Mutations at a Helical Binder Interface: A Case Study with an Archaeal PaREP1/PaREP8 Family Protein

The target is a member of the archaeal PaREP1/PaREP8 family, from Pyrobaculum; the sequence shown may be one domain of it.

Target sequence: MTTHGFVRAGDVLRAAAIAQSRGGEVDFWTLYRLWGTYAVAVLEAAQLWGVLKWAREDDPKARVAYRLAPRGAALLRSAEIRCSVDAYALRGRIRLLTPFGALEVPLDPGHLLSAAYKLAEGCGASPRELYAEVKAVAERAAKAARGLEKWLLG

Starting design, a 64-residue minibinder: QSSSSSFSFMSSKEKEKMFKDILKMIKILLKKIKKNKGGSSDENEFAKRLIKQLVRILISMINQ

Predicted structure:
């Protein structure tokens, strides 16, 4: 059940990867900082796919968190990620997550290109190819909440 | 080591804005469901699930 045209499959996998990197669990606020209210739609799609599951659903006092399910772990094992880059938006800024640390960059070609060069040096890849990926994740992070808004108003 | 992104690190203004955004989203989702009253689509079921999740988030915010 893919179910909803505005939730990208890649974003569901990214939520799973974040949960994996945090010991198998990610709280709602972490993803909210990345995607705003779009995180709600990503998390619901992830649950429908069986990739993430509500942790402690029966405890209304517990903070809202999601546990990586076995199917989600299996999907991540089948994906190859090298020179991976992730992004999230916070107060009009983009934070890039790389294997070598976090970079906070403005959303503009010069800063994104500089970030791509730093990543390429660390992982031995083409800066040109990495610039395309860095730009894509940064732009996706900046646009994540708008997809949900369009769906709501459609 | 890794820094927490938990709700406790958000400012009072960020928390208030998030609370208002969630309430607004619930209102919009309820209107969307009424607009699609004649359709038994996956869209309505998804919207209902989103509302359930949003209400749970609000309860969590109130209890912190």
């Amino acid at each position: 059940m893919t179910t909803h045209g505005f939730v990208r499959a890649g974003d569901v996998l990214r939520a799973a990867a974040i949960a994996q990197s945090r010991g198998g669990e990610v709280d709602f606020w972490t993803l909210y900082r990345l995607w705003g209210t779009y995180a709600v739609a990503v998390l619901e799609a992830a649950q429908l796919w069986g990739v993430l599951k509500w942790a402690r659903e029966d405890d209304p006092k517990a903070r809202v968190a999601y546990r990586l399910a076995p199917r989600g772990a299996a999907l991540l094992r089948s994906a190859e990620i090298r020179c991976s880059v992730d992004a999230y938006a916070l107060r009009g800024r983009i934070r890039l997550l790389t294997p070598f640390g976090a970079l906070e960059v403005p959303l503009d070609p010069g800063h994104l290109l500089s970030a791509a060069y730093k990543l390429a040096e660390g992982c031995g890849a083409s800066p040109r190819e990495l610039y395309a990926e860095v730009k894509a994740v940064a732009e996706r992070a900046a646009k994540a909440a708008r997809g949900l808004e369009k769906w709501l108003l459609g | 080591q890794s820094s927490s992104s938990s709700f406790s690190f958000m400012s009072s203004k960020e928390k208030e804005k998030m609370f208002k955004d969630i309430l607004k989203m619930i209102k919009i989702l309820l209107k969307k469901i009424k607009k699609n009253k004649g359709g038994s689509s996956d869209e309505n079921e998804f919207a209902k699930r989103l509302i359930k999740q949003l209400v749970r988030i609000l309860i969590s915010m109130i209890n912190q």

All structures and binding changes described here were computed, not measured in the laboratory, and whether any of these designs really binds is unknown.

Step 1. The mutation whose consequences for predicted binding are reported here was p.Asp42Glu, made in the starting design, which served as the first working design: binding held. Residue 42 is in the binder's third helix. Asp42 made only marginal contact with the target's Thr3 and His4, and Glu42 made equally slight contact with Thr2 and His4. Both side chains are acidic and differ by little in length, which probably explains the small effect. The working design kept Asp42.

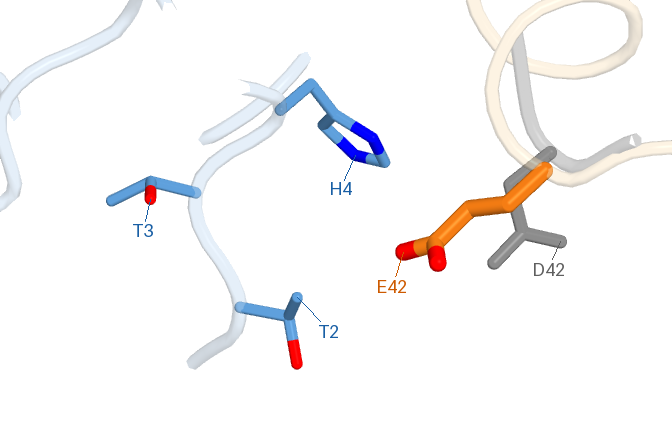
p.Asp42Glu, with the old side chain in gray, the new one in orange and the target's Thr2, Thr3 and His4 in blue. Each close-up shows one of several predicted models, with close polar atoms joined by dashes; the text follows the consensus of the predictions, so the two can differ.

Step 2. The mutation p.Asp21Val was annotated as probably a worse binder, by prediction. Asp21, in the binder's second helix, lay at the edge of the target's Tyr32 and Thr37 and touched them only lightly. With Val21 the model did not settle on a reliable docked arrangement, so no new contacts can be read. Valine removes a charge and the ability to hydrogen-bond through the side chain, which may matter beside two hydroxyl-bearing residues, though so light a contact explains little by itself. Asp21 stayed.

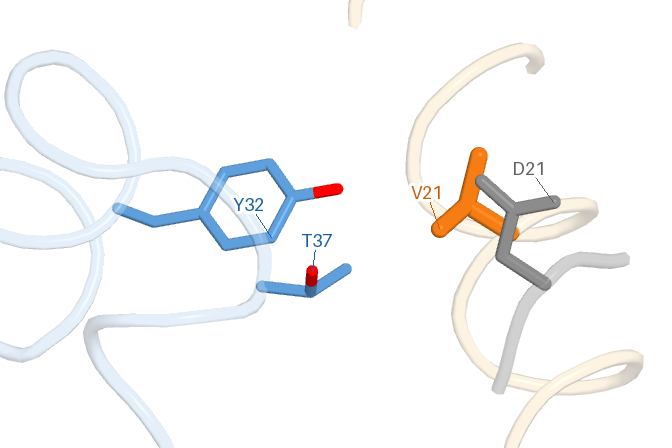
p.Asp21Val, shown with the target's Tyr32 and Thr37.

Step 3. Predicted binding was evaluated for p.Lys32Glu, which hurt it. In the second helix, Lys32 packed against the target's Trp151, and its side chain hydrogen-bonded to that residue's backbone. The glutamate variant gave no dependable pose to compare. Glutamate is shorter than lysine and carries the opposite charge, so it probably could not replace these contacts. The working design retained Lys32.

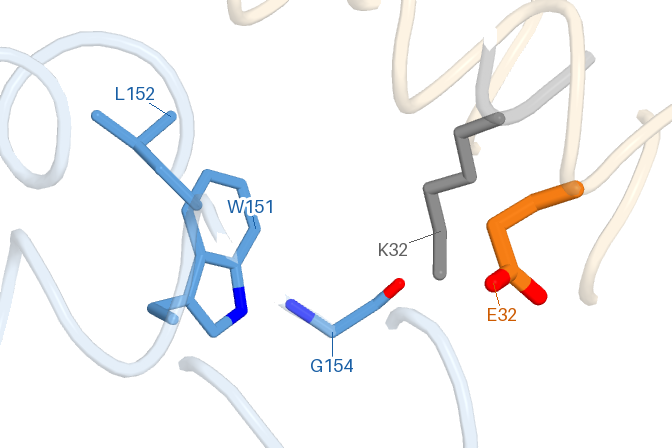
p.Lys32Glu, shown with the target's Trp151, Leu152 and Gly154.

Step 4. It seemed that p.Ile57Leu, when placed in the working design, was unfavorable to predicted binding. Ile57, in the third helix, packed against the target's Phe28, Trp29 and Val64, a largely hydrophobic surface. The placement of Leu57 could not be trusted. Isoleucine and leucine are equally greasy and have the same number of atoms, so the difference probably lies in shape rather than hydrophobicity. Ile57 was kept.

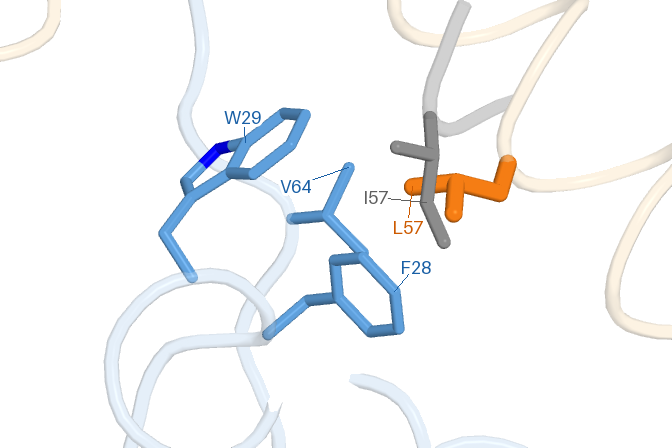
p.Ile57Leu, shown with the target's Phe28, Trp29 and Val64.

Step 5. For p.Arg49His, relative to the working design, predicted binding deteriorated. Arg49, in the third helix, packed on the target's Glu44 and Leu48 and formed a salt bridge with Glu44. The histidine variant yielded no trustworthy interface. Histidine is shorter and mostly uncharged at neutral pH, so it was probably a poor substitute for arginine opposite an acidic residue. Arg49 remained.

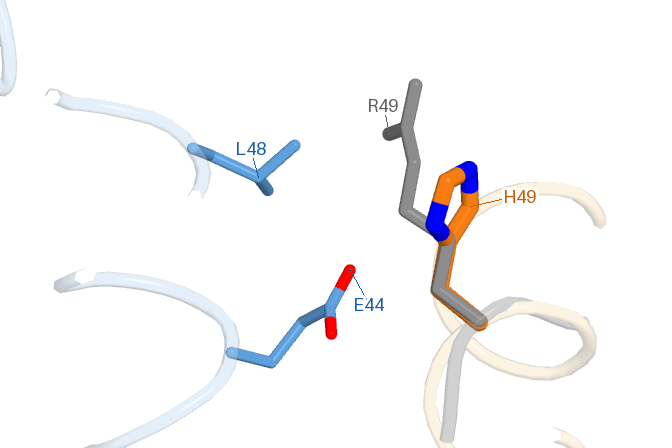
p.Arg49His, shown with the target's Glu44 and Leu48.

Step 6. The mutation assessed was p.Phe7Tyr. Predicted verdict: a large gain. Residue 7 is in the binder's short first helix, and both Phe7 and Tyr7 packed on the target's Trp29. Tyrosine keeps the aromatic ring and adds a polar hydroxyl, which may suit a partly exposed site. The contacts do not account for the size of the gain: elsewhere, the binder's Leu29 lost its packing on the target's Leu152, and Gln53 lost a hydrogen bond to Glu44. The working design now carried Tyr7.

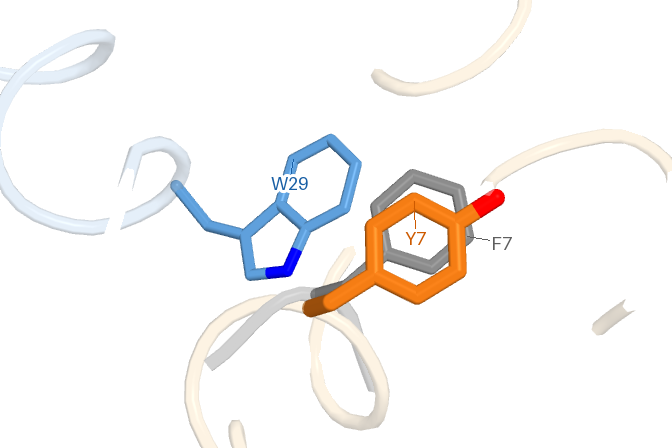
p.Phe7Tyr, shown with the target's Trp29.

Step 7. The next mutation whose predicted consequences are reported was p.Met18Tyr: binding worsened greatly. Met18, in the second helix, packed on the target's Phe28, Trp29 and Tyr32; Tyr18 kept Trp29 and Tyr32 but not Phe28. Other parts of the binder gained contacts, including a hydrogen bond from Gln53 to the target's Glu44, so the contacts do not explain so large a loss. Tyrosine's bulkier, stiffer side chain may simply fit less well among the target's aromatic residues than flexible methionine. Met18 was restored.

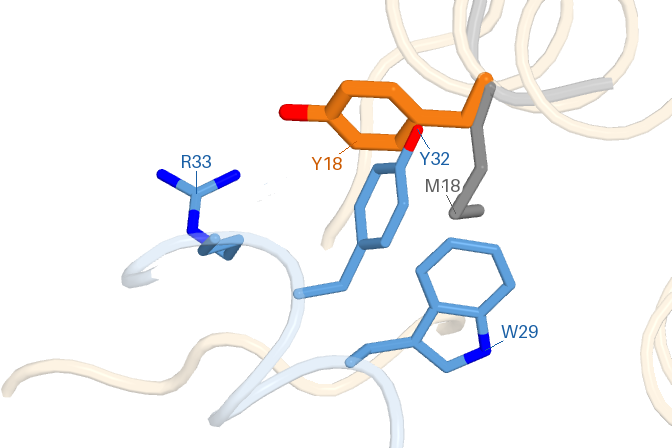
p.Met18Tyr, with the old binder laid onto the new pose and the target's Trp29, Tyr32 and Arg33 drawn.

Step 8. The mutation p.Tyr7Arg was annotated as probably a worse binder, again by prediction. Tyr7 had packed on the target's Trp29, whereas Arg7 lost that contact and only grazed the target's Arg33. The binder's Met10 packed on Trp29 instead, and Leu29 regained Leu152, but Lys17 came close to the target's Arg91, which has the same charge. The likeliest reason for the loss is that an aromatic side chain was exchanged for a positive one near a target arginine. Tyr7 was kept.

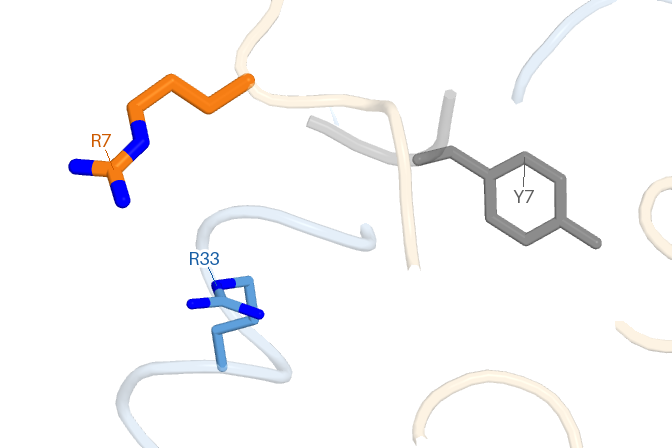
p.Tyr7Arg, with the old binder laid onto the new pose and the target's Arg33 drawn.

Step 9. Predicted binding was evaluated for p.Ile57Leu again, now in the design carrying Tyr7, and the mutation hurt it badly. This time the pose could be read. Leu57 still packed on the target's Phe28 and Trp29 but lost Val64. Nearby, the binder's Gln53 lost its packing on Val40 and its hydrogen bond to Tyr66. The altered branching probably fitted this surface less well, as the first test of the mutation also suggested. Ile57 stayed in the working design.

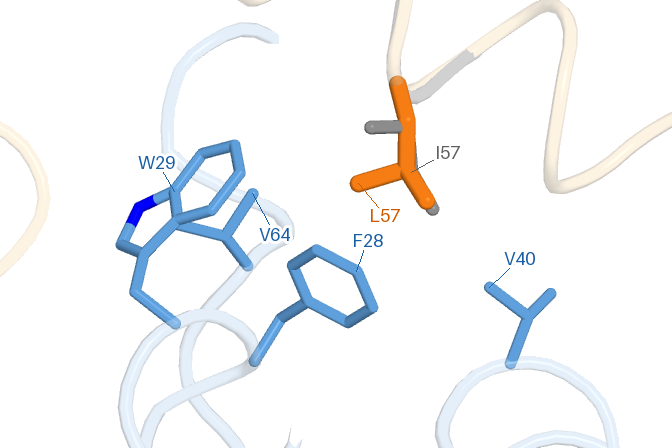
p.Ile57Leu in the design carrying Tyr7, shown with the target's Phe28, Trp29, Val40 and Val64.

Step 10. It seemed that p.Tyr7Lys, when placed in the working design, was strongly unfavorable to predicted binding. Where Tyr7 had packed on the target's Trp29, Lys7 held no steady contact with the target. The binder's Glu14 also lost its salt bridge with the target's Arg33, and Ile57 lost its packing on Trp29. Lysine has no aromatic ring to offer the tryptophan, which is probably a large part of the problem. Tyr7 was kept.

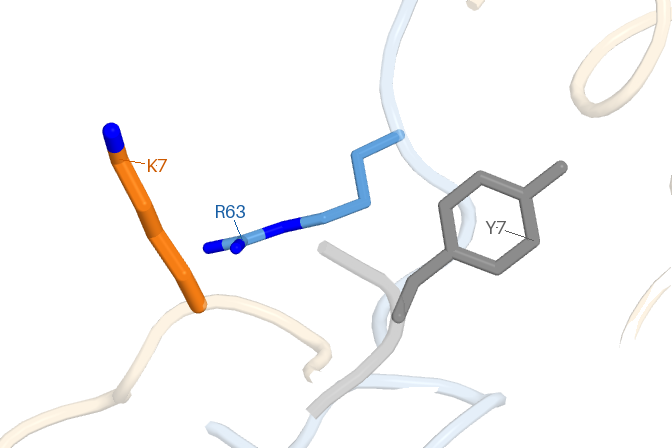
p.Tyr7Lys, with the old binder laid onto the new pose and the target's Arg63 drawn.

Step 11. For p.Met25Val, relative to the working design, predicted binding deteriorated. Met25, in the second helix, packed on the target's Thr37. Val25 did the same and also reached Leu152, so the listed contacts do not explain the loss. Valine is shorter and less flexible than methionine, which may have mattered. The working design kept Met25.

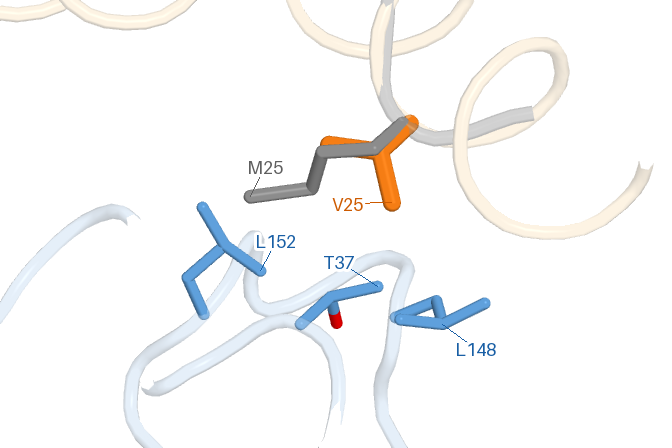
p.Met25Val, with the old binder laid onto the new pose and the target's Thr37, Leu148 and Leu152 drawn.

Step 12. The mutation assessed was p.Met25Lys. Predicted verdict: a gain. Lys25 packed on the target's Thr37, as Met25 had. Lysine is also long and flexible, and its charge may be well tolerated beside a polar threonine. Elsewhere, the binder's Lys32, Glu43 and Ala47 all came to pack on the target's Phe6, while Arg56 lost its contact with Trp54. Whether those distant changes contributed cannot be told. Lys25 joined Tyr7 in the working design.

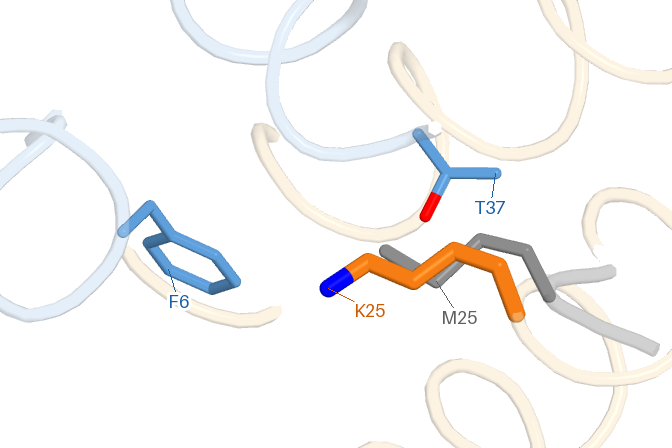
p.Met25Lys, shown with the target's Phe6 and Thr37.

Step 13. The mutation whose predicted consequences are reported here was p.Ser6Leu: binding worsened greatly. Ser6, in the first helix, hydrogen-bonded to the target's Thr30. The leucine variant had no reliable pose. Leucine is much larger than serine and cannot hydrogen-bond through its side chain; either difference could be responsible, and this variant alone does not separate them. Ser6 was retained.

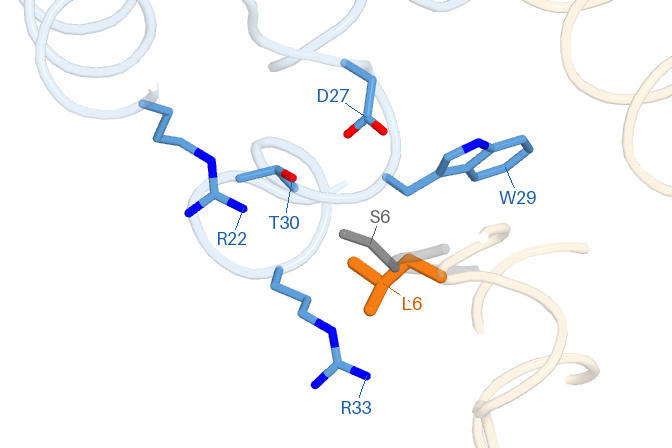
p.Ser6Leu, laid onto the earlier design's pose, with the target's Arg22, Asp27, Trp29, Thr30 and Arg33 drawn.

Step 14. The mutation p.Leu54Ile was annotated as probably a much worse binder, by prediction. Leu54, in the third helix, packed on the target's Val40. No credible arrangement emerged for Ile54. The two side chains match in size and hydrophobicity, so the different branching is the probable cause. Leu54 stayed.

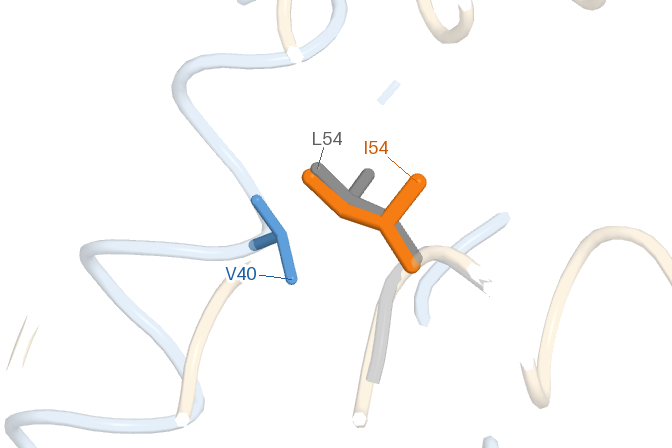
p.Leu54Ile, laid onto the earlier design's pose, with the target's Val40 drawn.

Step 15. Predicted binding was evaluated for p.Gln53Arg, which hurt it badly. Gln53, in the third helix, packed on the target's Val40, Glu44 and Trp54, and its side chain hydrogen-bonded to Tyr66 and to the backbone of Arg63. Arg53 formed salt bridges with Glu44 and Glu57 but lost Val40 and both hydrogen bonds. The new charge pairs probably did not repay what the neutral, polar glutamine had provided. Gln53 was kept.

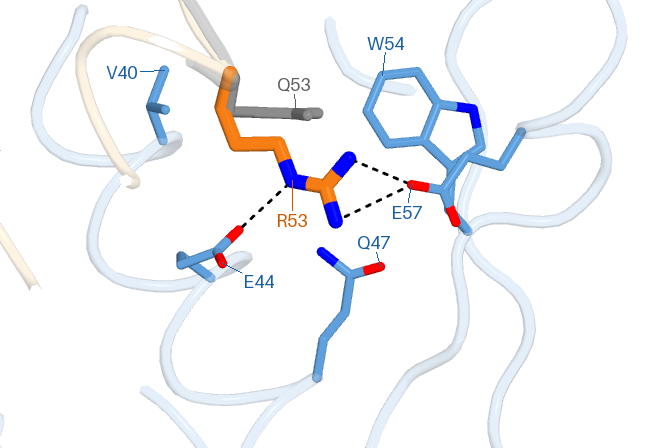
p.Gln53Arg, with the old binder laid onto the new pose and the target's Val40, Glu44, Gln47, Trp54 and Glu57 drawn.

Step 16. It seemed that p.Ser6Ala, when placed in the working design, was inconsequential for predicted binding. Ala6 gave up the hydrogen bond to the target's Thr30 and packed on Trp29 instead. Alanine is as small as serine, so the site could probably accept it, and the hydrogen bond appears dispensable. The working design nevertheless kept Ser6.

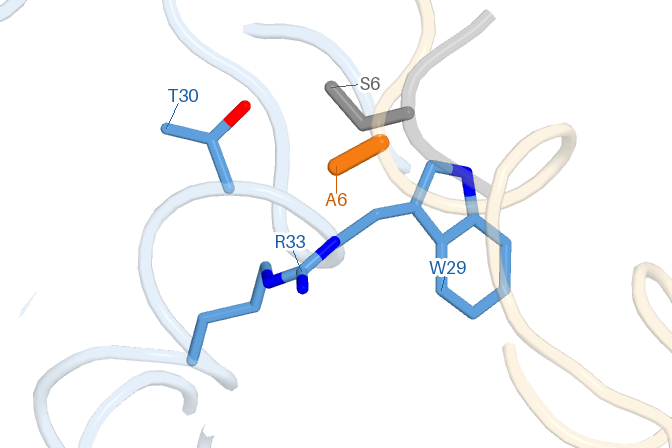
p.Ser6Ala, with the old binder laid onto the new pose and the target's Trp29, Thr30 and Arg33 drawn.

Step 17. For p.Leu29Phe, relative to the working design, predicted binding deteriorated sharply. Leu29, in the second helix, had only brushed the target's Phe6. Phe29 packed on Glu44, and the whole binder shifted. Lys32 and Glu43 lost their contacts with Phe6, and Asp42 lost Thr2, although Arg56 regained Trp54. The larger aromatic side chain probably could not be accommodated without this movement. Leu29 was kept.

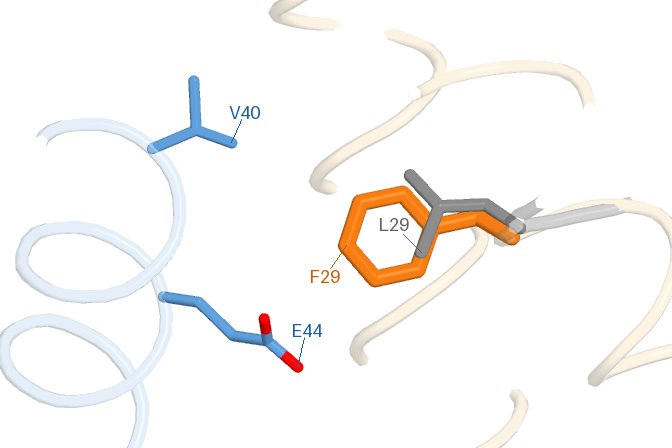
p.Leu29Phe, with the old binder laid onto the new pose and the target's Val40 and Glu44 drawn.

Step 18. The mutation assessed was p.Ala47Arg. Predicted verdict: a gain. Residue 47, in the third helix, packed on the target's Phe6 both before and after. Arginine's much longer side chain can probably cover more of that ring than alanine's single methyl group. Around it, the binder's Arg56 gained a hydrogen bond to the backbone of Pro60, while Lys32 and Leu50 lost contact with Phe6. Arg47 joined Tyr7 and Lys25 in the working design.

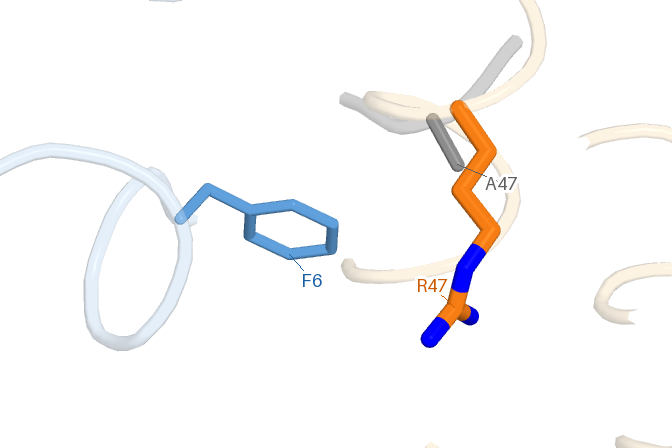
p.Ala47Arg, shown with the target's Phe6.

Step 19. The mutation whose predicted consequences are reported here was p.Ser2Pro: binding held. Residue 2 lies in the loose segment at the start of the binder, and neither Ser2 nor Pro2 made steady contact with the target. A change away from the interface would be expected to matter little. Ser2 was kept.

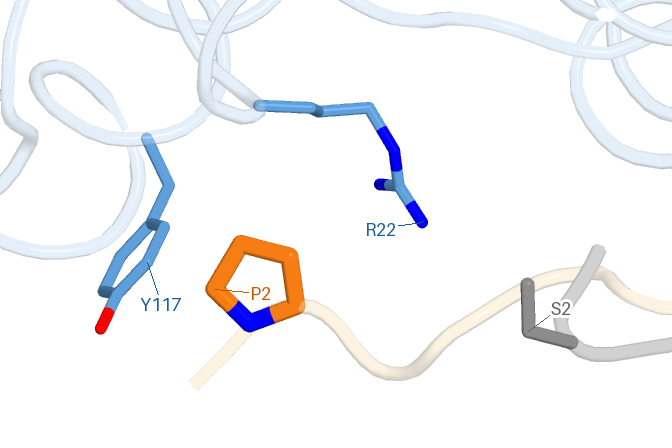
p.Ser2Pro, with the old binder laid onto the new pose and the target's Arg22 and Tyr117 drawn.

The best design overall was therefore the one carrying p.Phe7Tyr, p.Met25Lys and p.Ala47Arg, and it was predicted to bind far better than the starting design.

Final design: QSSSSSYSFMSSKEKEKMFKDILKKIKILLKKIKKNKGGSSDENEFRKRLIKQLVRILISMINQ

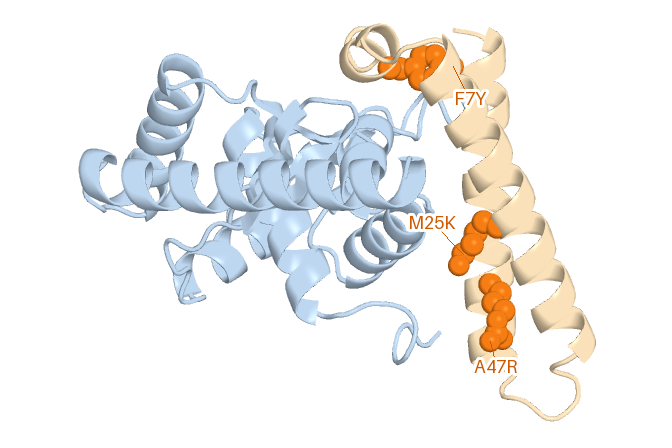
The whole complex, with the target in pale blue, the binder in pale orange and the side chains that differ from the start as orange spheres.

What this target wants from a binder, as far as the predictions show, is a closely fitted hydrophobic surface with a few well-placed polar and charged groups. The target's Trp29 is central. The predictions favor an aromatic side chain at binder position 7 to meet it, tyrosine over phenylalanine, and disfavor arginine or lysine there. They also favor methionine at 18, isoleucine at 57 and leucine at 54. Leucine at 57 and isoleucine at 54 both fared worse, so shape seems to matter as well as greasiness, and added aromatic bulk at 18 or 29 was costly.

On the third helix, the predictions favor arginine at 49, opposite the target's Glu44, and neutral glutamine at 53, where arginine lost ground despite forming new salt bridges. Arginine at 47, against the target's Phe6, was favored over alanine. On the second helix, lysine at 25 was favored over methionine, and methionine over valine, for reasons the contacts leave unclear. Aspartate at 21 was preferred to valine. Lysine at 32 was preferred to glutamate, but that was tested only in the starting design, where it met Trp151, a contact absent from the final interface.

Position 6 should stay small: serine and alanine performed alike, while leucine did poorly. Positions 2 and 42 tolerated the single changes tried and offer little leverage on this evidence. The main things to avoid are positive charge in place of the aromatic at 7, extra bulk in tight places, and the assumption that a new salt bridge will repay the loss of a well-fitted polar contact.